Antibody substitutions at a mixed nonpolar and charged surface of thioredoxin

A binder to this site had to cover exposed methionines, prolines and a tyrosine while accommodating the lysines and carboxylates around them. Nonpolar groups generally gain from burial, whereas charged groups pay for lost water unless they find a partner. The target was a thioredoxin from an Armatimonadota bacterium, possibly one domain of the full protein, and the binder was an antibody Fv. All structures and binding outcomes here came from prediction, and none was measured.

Target sequence: MAVPKNPQSRVTAVKNISSSAKSVKKTKPAAQAKLPKLVDLGAEKCMPCKMMVPVLEELRKEYKGKLEVVFIDVWKDRDAGEKYKIRAIPTQIFYDKNGKELARHEGYIPKEDIIKIFKEKGVEL

Starting Fv: VH: QVQLVESGAEVKKPGSSVKVSCKASGGSFSSFLFSWVRQAPGQGPEWMGGIYPKSGTAKYAPKFQGRVTITADDFAGTVYMELSSLRSEDTAMYYCAKIDLGEDYIIIDVWGKGTTVTVSS VL: QSVLTQPPSVSAAPGQKVTISCSGSSSNIDRFGASWYQQLPGTAPKLLIYDDNKRPSGIPDRFSGSKSGTSATLGITGLQTGDEADYYCGTYDTSKVSQWVFGGGTKLTVL

A model of the two together, with the target as the first chain:
Amino acid sequence: MAVPKNPQSRVTAVKNISSSAKSVKKTKPAAQAKLPKLVDLGAEKCMPCKMMVPVLEELRKEYKGKLEVVFIDVWKDRDAGEKYKIRAIPTQIFYDKNGKELARHEGYIPKEDIIKIFKEKGVEL
Amino acid sequence: QVQLVESGAEVKKPGSSVKVSCKASGGSFSSFLFSWVRQAPGQGPEWMGGIYPKSGTAKYAPKFQGRVTITADDFAGTVYMELSSLRSEDTAMYYCAKIDLGEDYIIIDVWGKGTTVTVSS
Amino acid sequence: QSVLTQPPSVSAAPGQKVTISCSGSSSNIDRFGASWYQQLPGTAPKLLIYDDNKRPSGIPDRFSGSKSGTSATLGITGLQTGDEADYYCGTYDTSKVSQWVFGGGTKLTVL
């Protein structure tokens, strides 16, 4: 499946994959983490996905306690593509501390641009 | 087809700065990933840094961090590299280059012809 | 010193075969593969091999590439005097900061 290409990167196309309710807390009873969250949906072998690995590692180190960083391998969690309604990998989804989706990005994205997107959406990290 | 053309050769004194430009044509400038690569006489190429013009975000090789600034002007379709505190060791050919990030590869697919910066007193 | 290690020179007669090695690590070649660049005297480097073993349009099939773990190899058969050049491997590296890296180069002489 062909997907739009990010100018910084060319992303690997995957079919939309059925979502798994198991990987996302759906409601209500317990408040989740009080941190904004970045979810990167990708795979081991896609080149832009490999380039995201050090970006996520740096974010985890630099923003420990300030940002939750989650990676989902869409080939191992085959419902994730449909659940998150992604068209391409890697895809980053930006959430505020209350779980509200703020933005999405397809393809490789540098750490500095991730921080910038959070700031533009009112989340100062 | 993408073409990259660097500004003309420069002769500089030690301690000064140089700013080299690279005009890109034949594609969507803001969608490209650009690099600057230098090559001193008799030596191999050395990556200095790169930029994504759409966001203006630049990255630098550790050796050049603090001395090099890479910027882009989307309107002019031009990438710039400024190297400060020049030394004789900075005498080299400077190349503008385009990175192609494919599904299964990352490469430099287009090189400019290069421009010489000579640092002499 | 280069992150990617290449022999400084190789030589062979016209019509023969050479190989040029490029030794890297798990933070570069193993993860990101390798590409090869040919630099003829007085010219800019030119992409010769990408994605370990693929040729851009216009590169003859006597140029080949391969990868095994942390190492890449460029093969050239049917050597011609016009193949005399410097050859560089290149890849992405994440051992410290993410950056592009090149080997120190291999000078090919056709005798």

Numbering is sequential along each chain, rather than following an antibody scheme. Binder residues are marked VH or VL, and unmarked residues belong to the target. Each variant was built on, and compared with, the baseline, meaning the best design up to that point.

In the starting model, CDR-H3 and the VL loops gathered around helical Met47 and Met51, while CDR-H2 reached Pro110, Asp113 and Lys116. VH also touched the N-terminal stretch, including a salt bridge from VH Asp100 to Arg10.

1. VH S30N + L101T was predicted to weaken binding greatly. In CDR-H3, VH Leu101 had rested against Met47, Pro48 and Met51, but threonine kept only Met51, and the Fv shifted. VH Ser30 in CDR-H1 had merely grazed Pro7, and asparagine found no steady partner. Shortening the leucine and making it polar seemed the likelier cause, since that uncovered nonpolar surface.

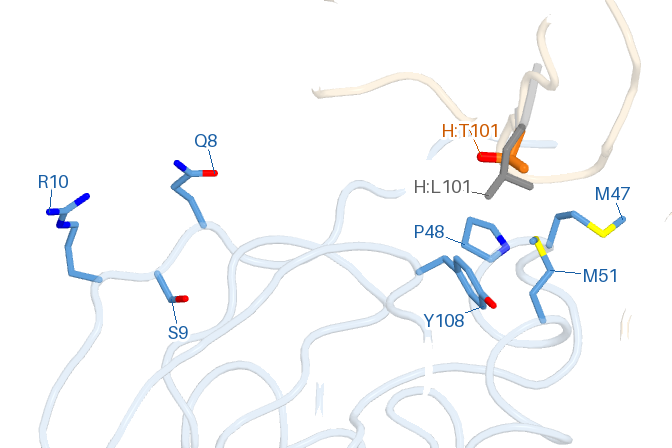
VH L101T is shown near Met47, Pro48 and Met51, with the old side chain gray, the new one orange and target residues blue. Here and below, any dashes link polar atoms that lie close in one sampled model; only those that persist from model to model count as bonds in the text.

2. VH T57L + VL F32Y was strongly disfavored by the calculation. VH Thr57 in CDR-H2 had packed against Pro110 and hydrogen-bonded to Asp113. In the altered pose, leucine lay against Glu112 and Asp113, offering hydrocarbon to carboxylates that prefer hydrogen-bond donors. In CDR-L1, VL Tyr32 preserved the phenylalanine's contacts with Met47 and Lys50, which pointed suspicion toward VH.

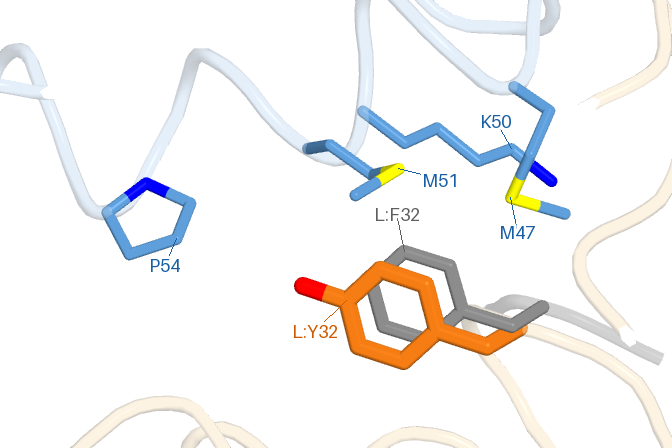
VL F32Y is shown with Met47, Lys50, Met51 and Pro54.

3. For VH T57V + VL F32Y, predicted affinity was lower. Valine, nearly threonine's shape, retained Pro110 and touched Glu112, but could not hydrogen-bond to Asp113. The backbone of VH Ser55 also lost its bond to Lys116, while VL Tyr32 behaved as before. With the same VL substitution in both, valine appeared less damaging than leucine, suggesting that size mattered here as well as the hydroxyl.

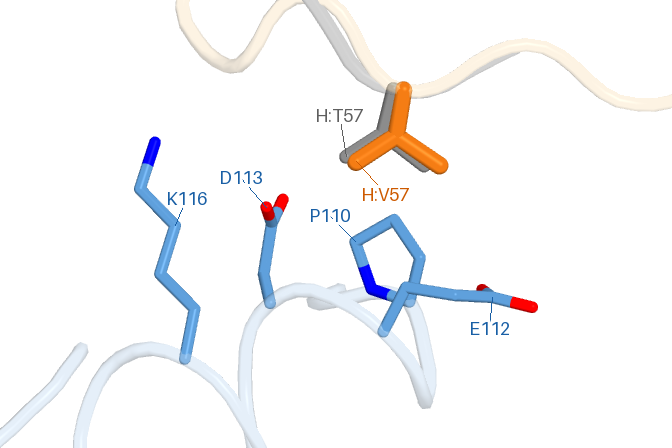
VH T57V is shown with Pro110, Glu112, Asp113 and Lys116.

4. VH L101W + VL F32W was expected to be a much weaker binder. The complex could not be modelled with confidence, so there were no new contacts to interpret. Both original residues had leaned on Met47, and two indoles may have crowded that region, although this remained conjecture.

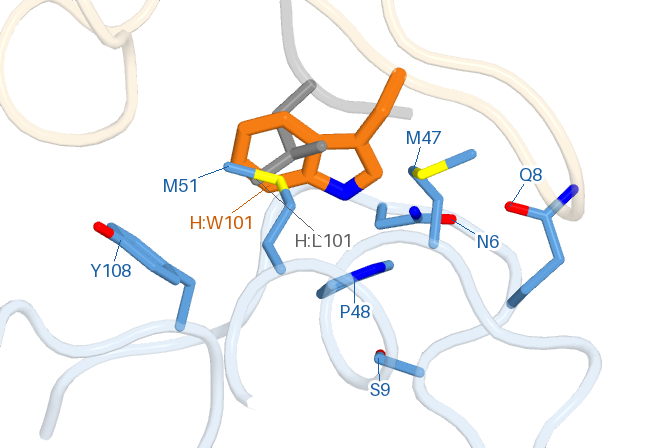
VH L101W is shown near Met47, Pro48, Met51 and Tyr108.

5. VH T57Q + Y105R was predicted to be highly damaging. VH Gln57 touched Glu112 but reproduced neither the Pro110 packing nor the Asp113 bond, so a longer polar side chain did not appear to replace threonine. VH Arg105 in CDR-H3 only brushed Met47, as the tyrosine had. The binder moved, bringing VH Leu101 onto Tyr108 and taking VL Phe32 off Met47.

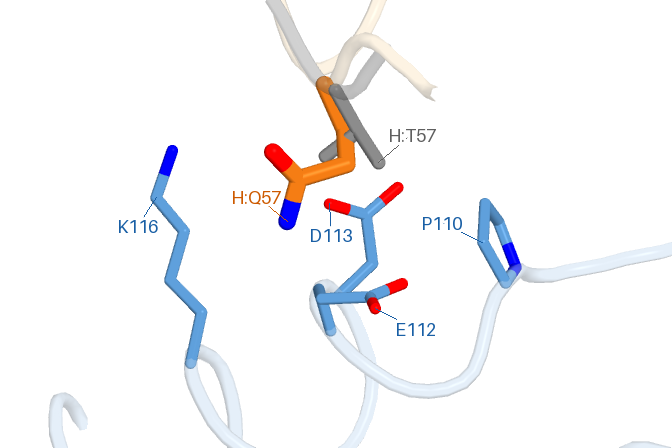
VH T57Q is shown beside Pro110, Glu112, Asp113 and Lys116.

6. VH L33A + E103Y was disfavored by the calculation. At VH position 103 in CDR-H3, tyrosine exchanged the glutamate's Thr12 contact for Cys46 and preserved the main-chain hydrogen bond with Met47. The pose changed, and VH Ser55 lost its bond to Lys116. Neither residue at VH position 33 held a steady target contact, so any effect of the alanine was presumably indirect, perhaps through loop support.

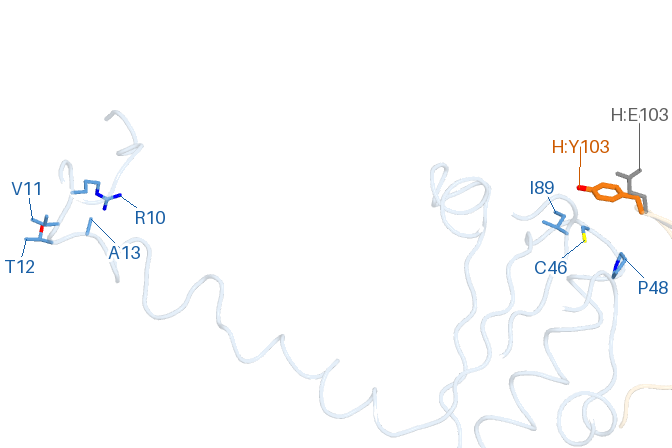
VH E103Y is shown with Thr12, Cys46, Pro48 and Ile89.

7. VH S31H + VL T94A was predicted to weaken binding. VH Ser31 in CDR-H1 had touched Pro7, whereas histidine made no lasting contact and the Fv repositioned. In CDR-L3, VL Ala94 still met Pro54, as threonine had. These modest contact changes did not clearly explain the result.

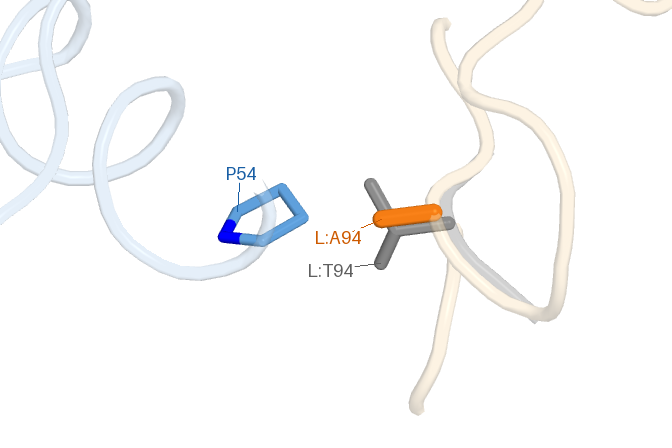
VL T94A is shown next to Pro54.

8. With VH F32V + E103F, predicted affinity was higher, and this became the baseline. VH Phe103 left Thr12 for Cys46 and Ile89, keeping the main-chain bond with Met47 as the pose adjusted. A nonpolar ring plausibly suited those neighbors better than a carboxylate. In CDR-H1, VH Val32 gave up only a marginal touch on Pro7. Since the partner substitution differed from that in variant 6, this did not establish that phenylalanine was preferable to tyrosine.

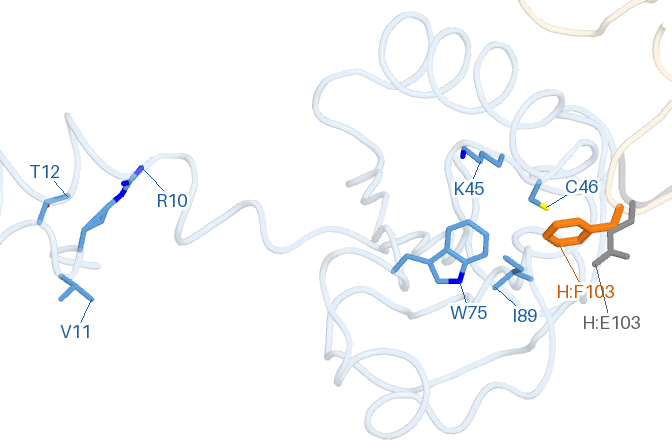
VH E103F is shown with Thr12, Cys46, Trp75 and Ile89.

9. VH Y52F + VL F32Y was predicted to be advantageous, and both substitutions were carried forward. In the baseline, VH Tyr52 of CDR-H2 had no steady partner, but phenylalanine settled against Tyr108 and Pro110. Removing the hydroxyl may have let the ring lie there without burying an unpaired polar group. VL Tyr32 kept Met47 and Lys50 but lacked the Met51 contact that phenylalanine had acquired by then, making VH the more plausible source of the gain.

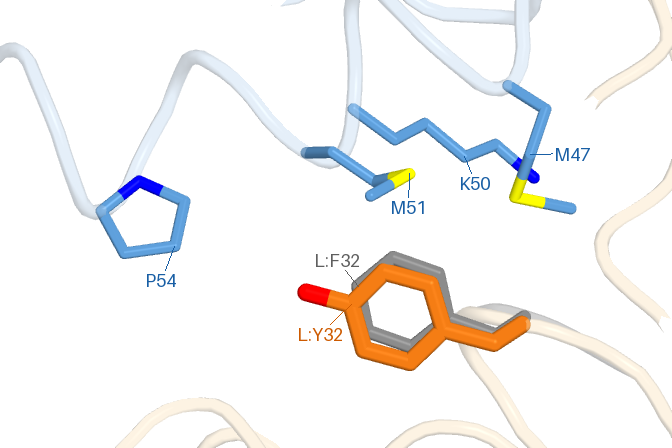
VL F32Y is shown beside Met47, Lys50, Met51 and Pro54.

10. VH F52Y + F103E, which restored two starting residues, was expected to be a weaker binder. In a shifted pose, VH Tyr52 left Tyr108 and Pro110 and only skimmed Lys5. VH Glu103 retained the main-chain bond with Met47 but lost the ring's packing against Met1, Cys46 and Ile89. This supported the value of the phenylalanines as a pair, without separating their contributions.

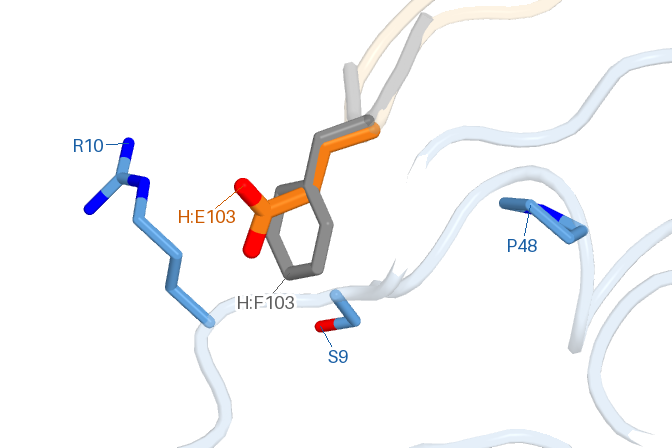
VH F103E is shown near Ser9, Arg10 and Pro48, with the old binder overlaid on the new pose.

11. VH I107G + VL Y32F was predicted to strengthen binding and became the baseline. The restored VL Phe32 added Met51 to its Met47 and Lys50 contacts. VH position 107 made no steady target contact before or after, yet the interface rearranged. VH Leu101 left Met47 and Pro48 to pack against Tyr108 and form a main-chain hydrogen bond with it, VH Tyr105 moved onto Met47, and VH Phe103 released Cys46. Glycine may have allowed CDR-H3 a new conformation, though its effect was not isolated.

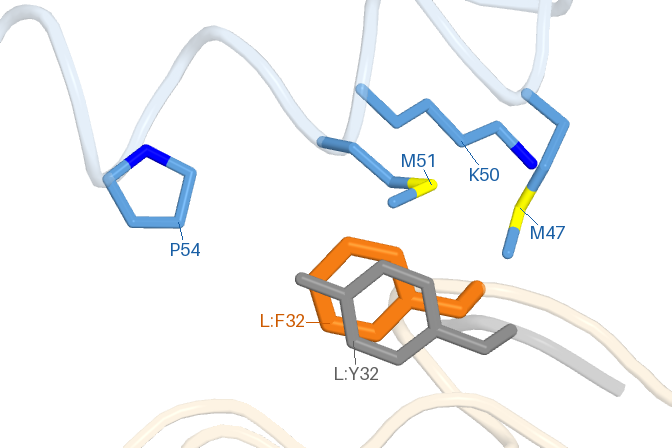
VL Y32F is shown with Met47, Lys50, Met51 and Pro54.

12. For VH Y105H + VL Y92F, predicted affinity was far lower. VH Tyr105 had covered Met47 and Pro48, while the smaller, more polar histidine scarcely reached Met47. In CDR-L3, VL Phe92 kept Met51 but lost the tyrosine's Met47 contact. VH Ile106 picked up Met47 as the Fv moved, but the bonds from VH Thr57 to Lys116 and VH Leu101 to Tyr108 disappeared, as did VL Trp100 packing on Met51. The tyrosines may together have held the pose in register.

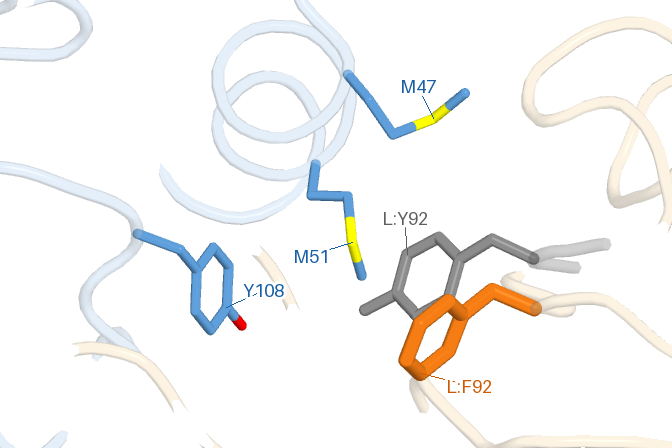
VL Y92F is shown with Met47, Met51 and Tyr108.

13. VH S31F + L101S was heavily disfavored by the calculation. VH Ser31 now sat against Gly107 and hydrogen-bonded to the Tyr108 backbone. Phenylalanine touched Glu106 and Gly107 but could not supply that bond. VH Ser101 kept its packing and main-chain bond with Tyr108 yet lost Met51, apparently being too short to span both. Elsewhere, VH Thr57 slipped off Glu112 and VL Tyr92 off Met47.

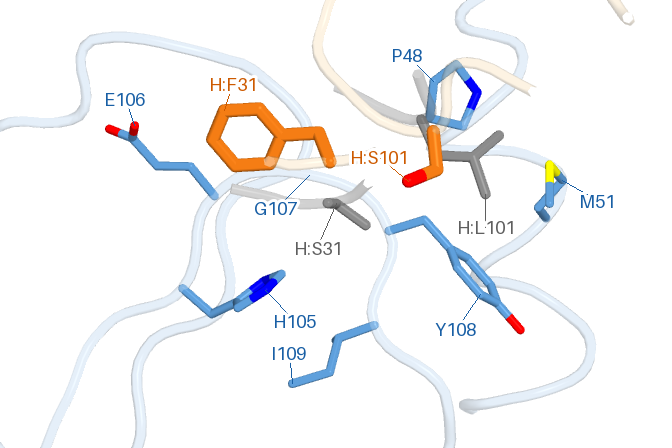
VH L101S + S31F is shown with Met51, Glu106, Gly107 and Tyr108.

14. VH S31W + VL T94Y was predicted to weaken binding substantially. VH Trp31 spread over Pro48, Glu106 and Gly107, but the serine's bond to Tyr108 was gone and the binder was displaced. VL Tyr94 packed against Pro54, which threonine had by then only grazed. The added packing apparently could not compensate for disturbing a close approach to the target backbone.

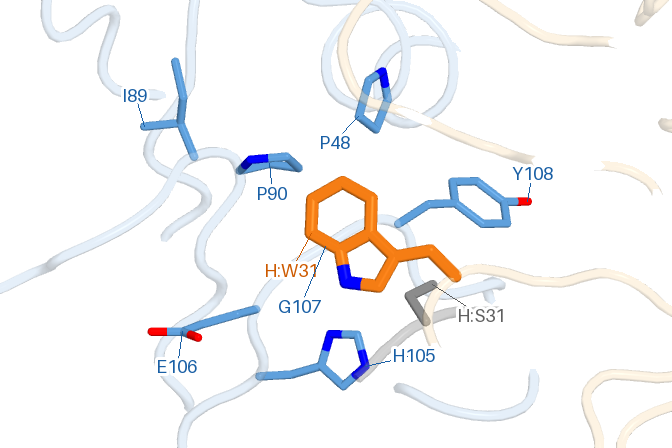
VH S31W is shown with Pro48, Glu106, Gly107 and Tyr108.

15. VH S55N + T57L was expected to be a far weaker binder. VH Thr57 had been packing against Pro110 and Glu112 and hydrogen-bonding to Asp113 and Lys116, and leucine retained only Pro110. VH Asn55 preserved the serine's bond to Asp113 but lost the backbone bond to Lys116. As in variants 2, 3 and 5, the charged helix seemed best served by a compact hydroxyl side chain at VH position 57.

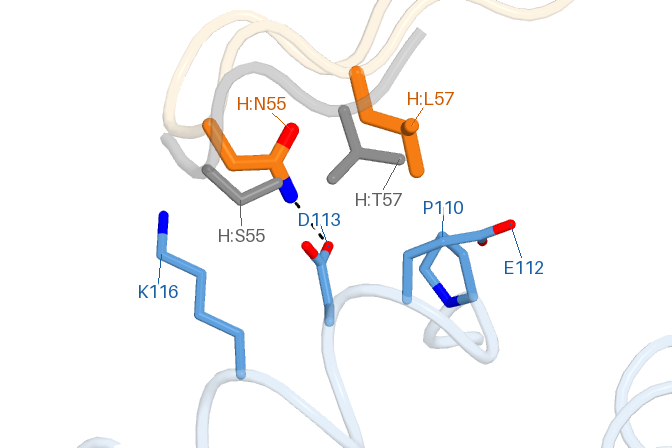
VH T57L + S55N is shown with Pro110, Glu112, Asp113 and Lys116.

16. VH S30K + VL Y92L was predicted to be severely damaging. VH Lys30 traded the serine's hydrogen bond to the Glu106 backbone for a salt bridge with that residue, but came close to Arg87, whose like charge may have offset the benefit. VL Leu92 held Met51 and lost Met47, just as phenylalanine had. The VL Arg31 backbone gained a bond to Lys50, evidently not enough to compensate.

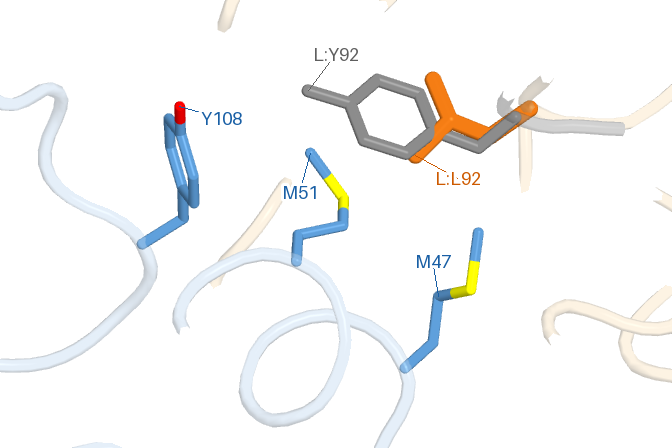
VL Y92L is shown beside Met47, Met51 and Tyr108.

The best design overall was variant 11, with a confidently modelled interface and much higher predicted affinity than the start. It carried VH F32V + Y52F + E103F + I107G, while VL had returned to its original sequence.

Final Fv: VH: QVQLVESGAEVKKPGSSVKVSCKASGGSFSSVLFSWVRQAPGQGPEWMGGIFPKSGTAKYAPKFQGRVTITADDFAGTVYMELSSLRSEDTAMYYCAKIDLGFDYIGIDVWGKGTTVTVSS VL: QSVLTQPPSVSAAPGQKVTISCSGSSSNIDRFGASWYQQLPGTAPKLLIYDDNKRPSGIPDRFSGSKSGTSATLGITGLQTGDEADYYCGTYDTSKVSQWVFGGGTKLTVL

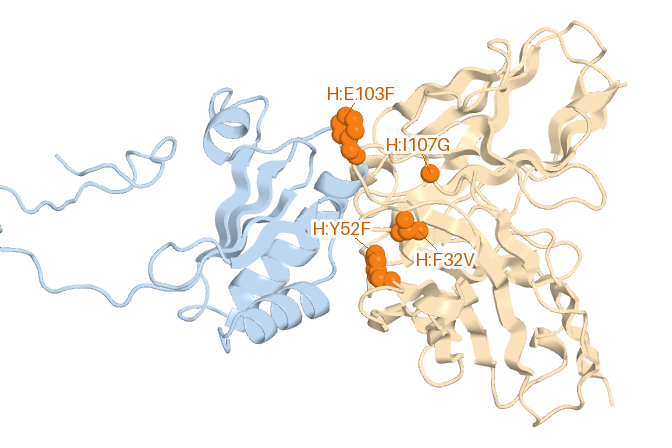
The whole final complex is shown with the target pale blue, the binder pale orange and side chains that differ from the start as orange spheres.

Because substitutions came in pairs, preferences at single positions remained inferences. The predictions favored broad nonpolar and aromatic cover of the methionine patch: VL Phe32 and VL Tyr92 over both Met47 and Met51, VL Trp100 on Met51, and VH Tyr105 on Met47 and Pro48. VH Leu101 bridged Met51 and Tyr108. Phenylalanine was favored at VH position 52, against Tyr108 and Pro110, and at VH position 103, which finished against Ala88. Glycine at VH position 107 accompanied this arrangement without steady contact of its own.

At the polar margins, the calculation favored small hydroxyl side chains: VH Ser30 and VH Ser31 for the backbone of Glu106 and Tyr108, and VH Ser55 and VH Thr57 for Asp113 and Lys116. Salt bridges from VH Lys59 to Glu112 and VL Arg31 to Glu57 completed the rim, though neither was tested by substitution. The predictions argued against enlarging those serines and threonine, shortening VH Leu101, replacing the tyrosines over Met47, crowding the patch with paired new tryptophans, or placing positive charge near Arg87.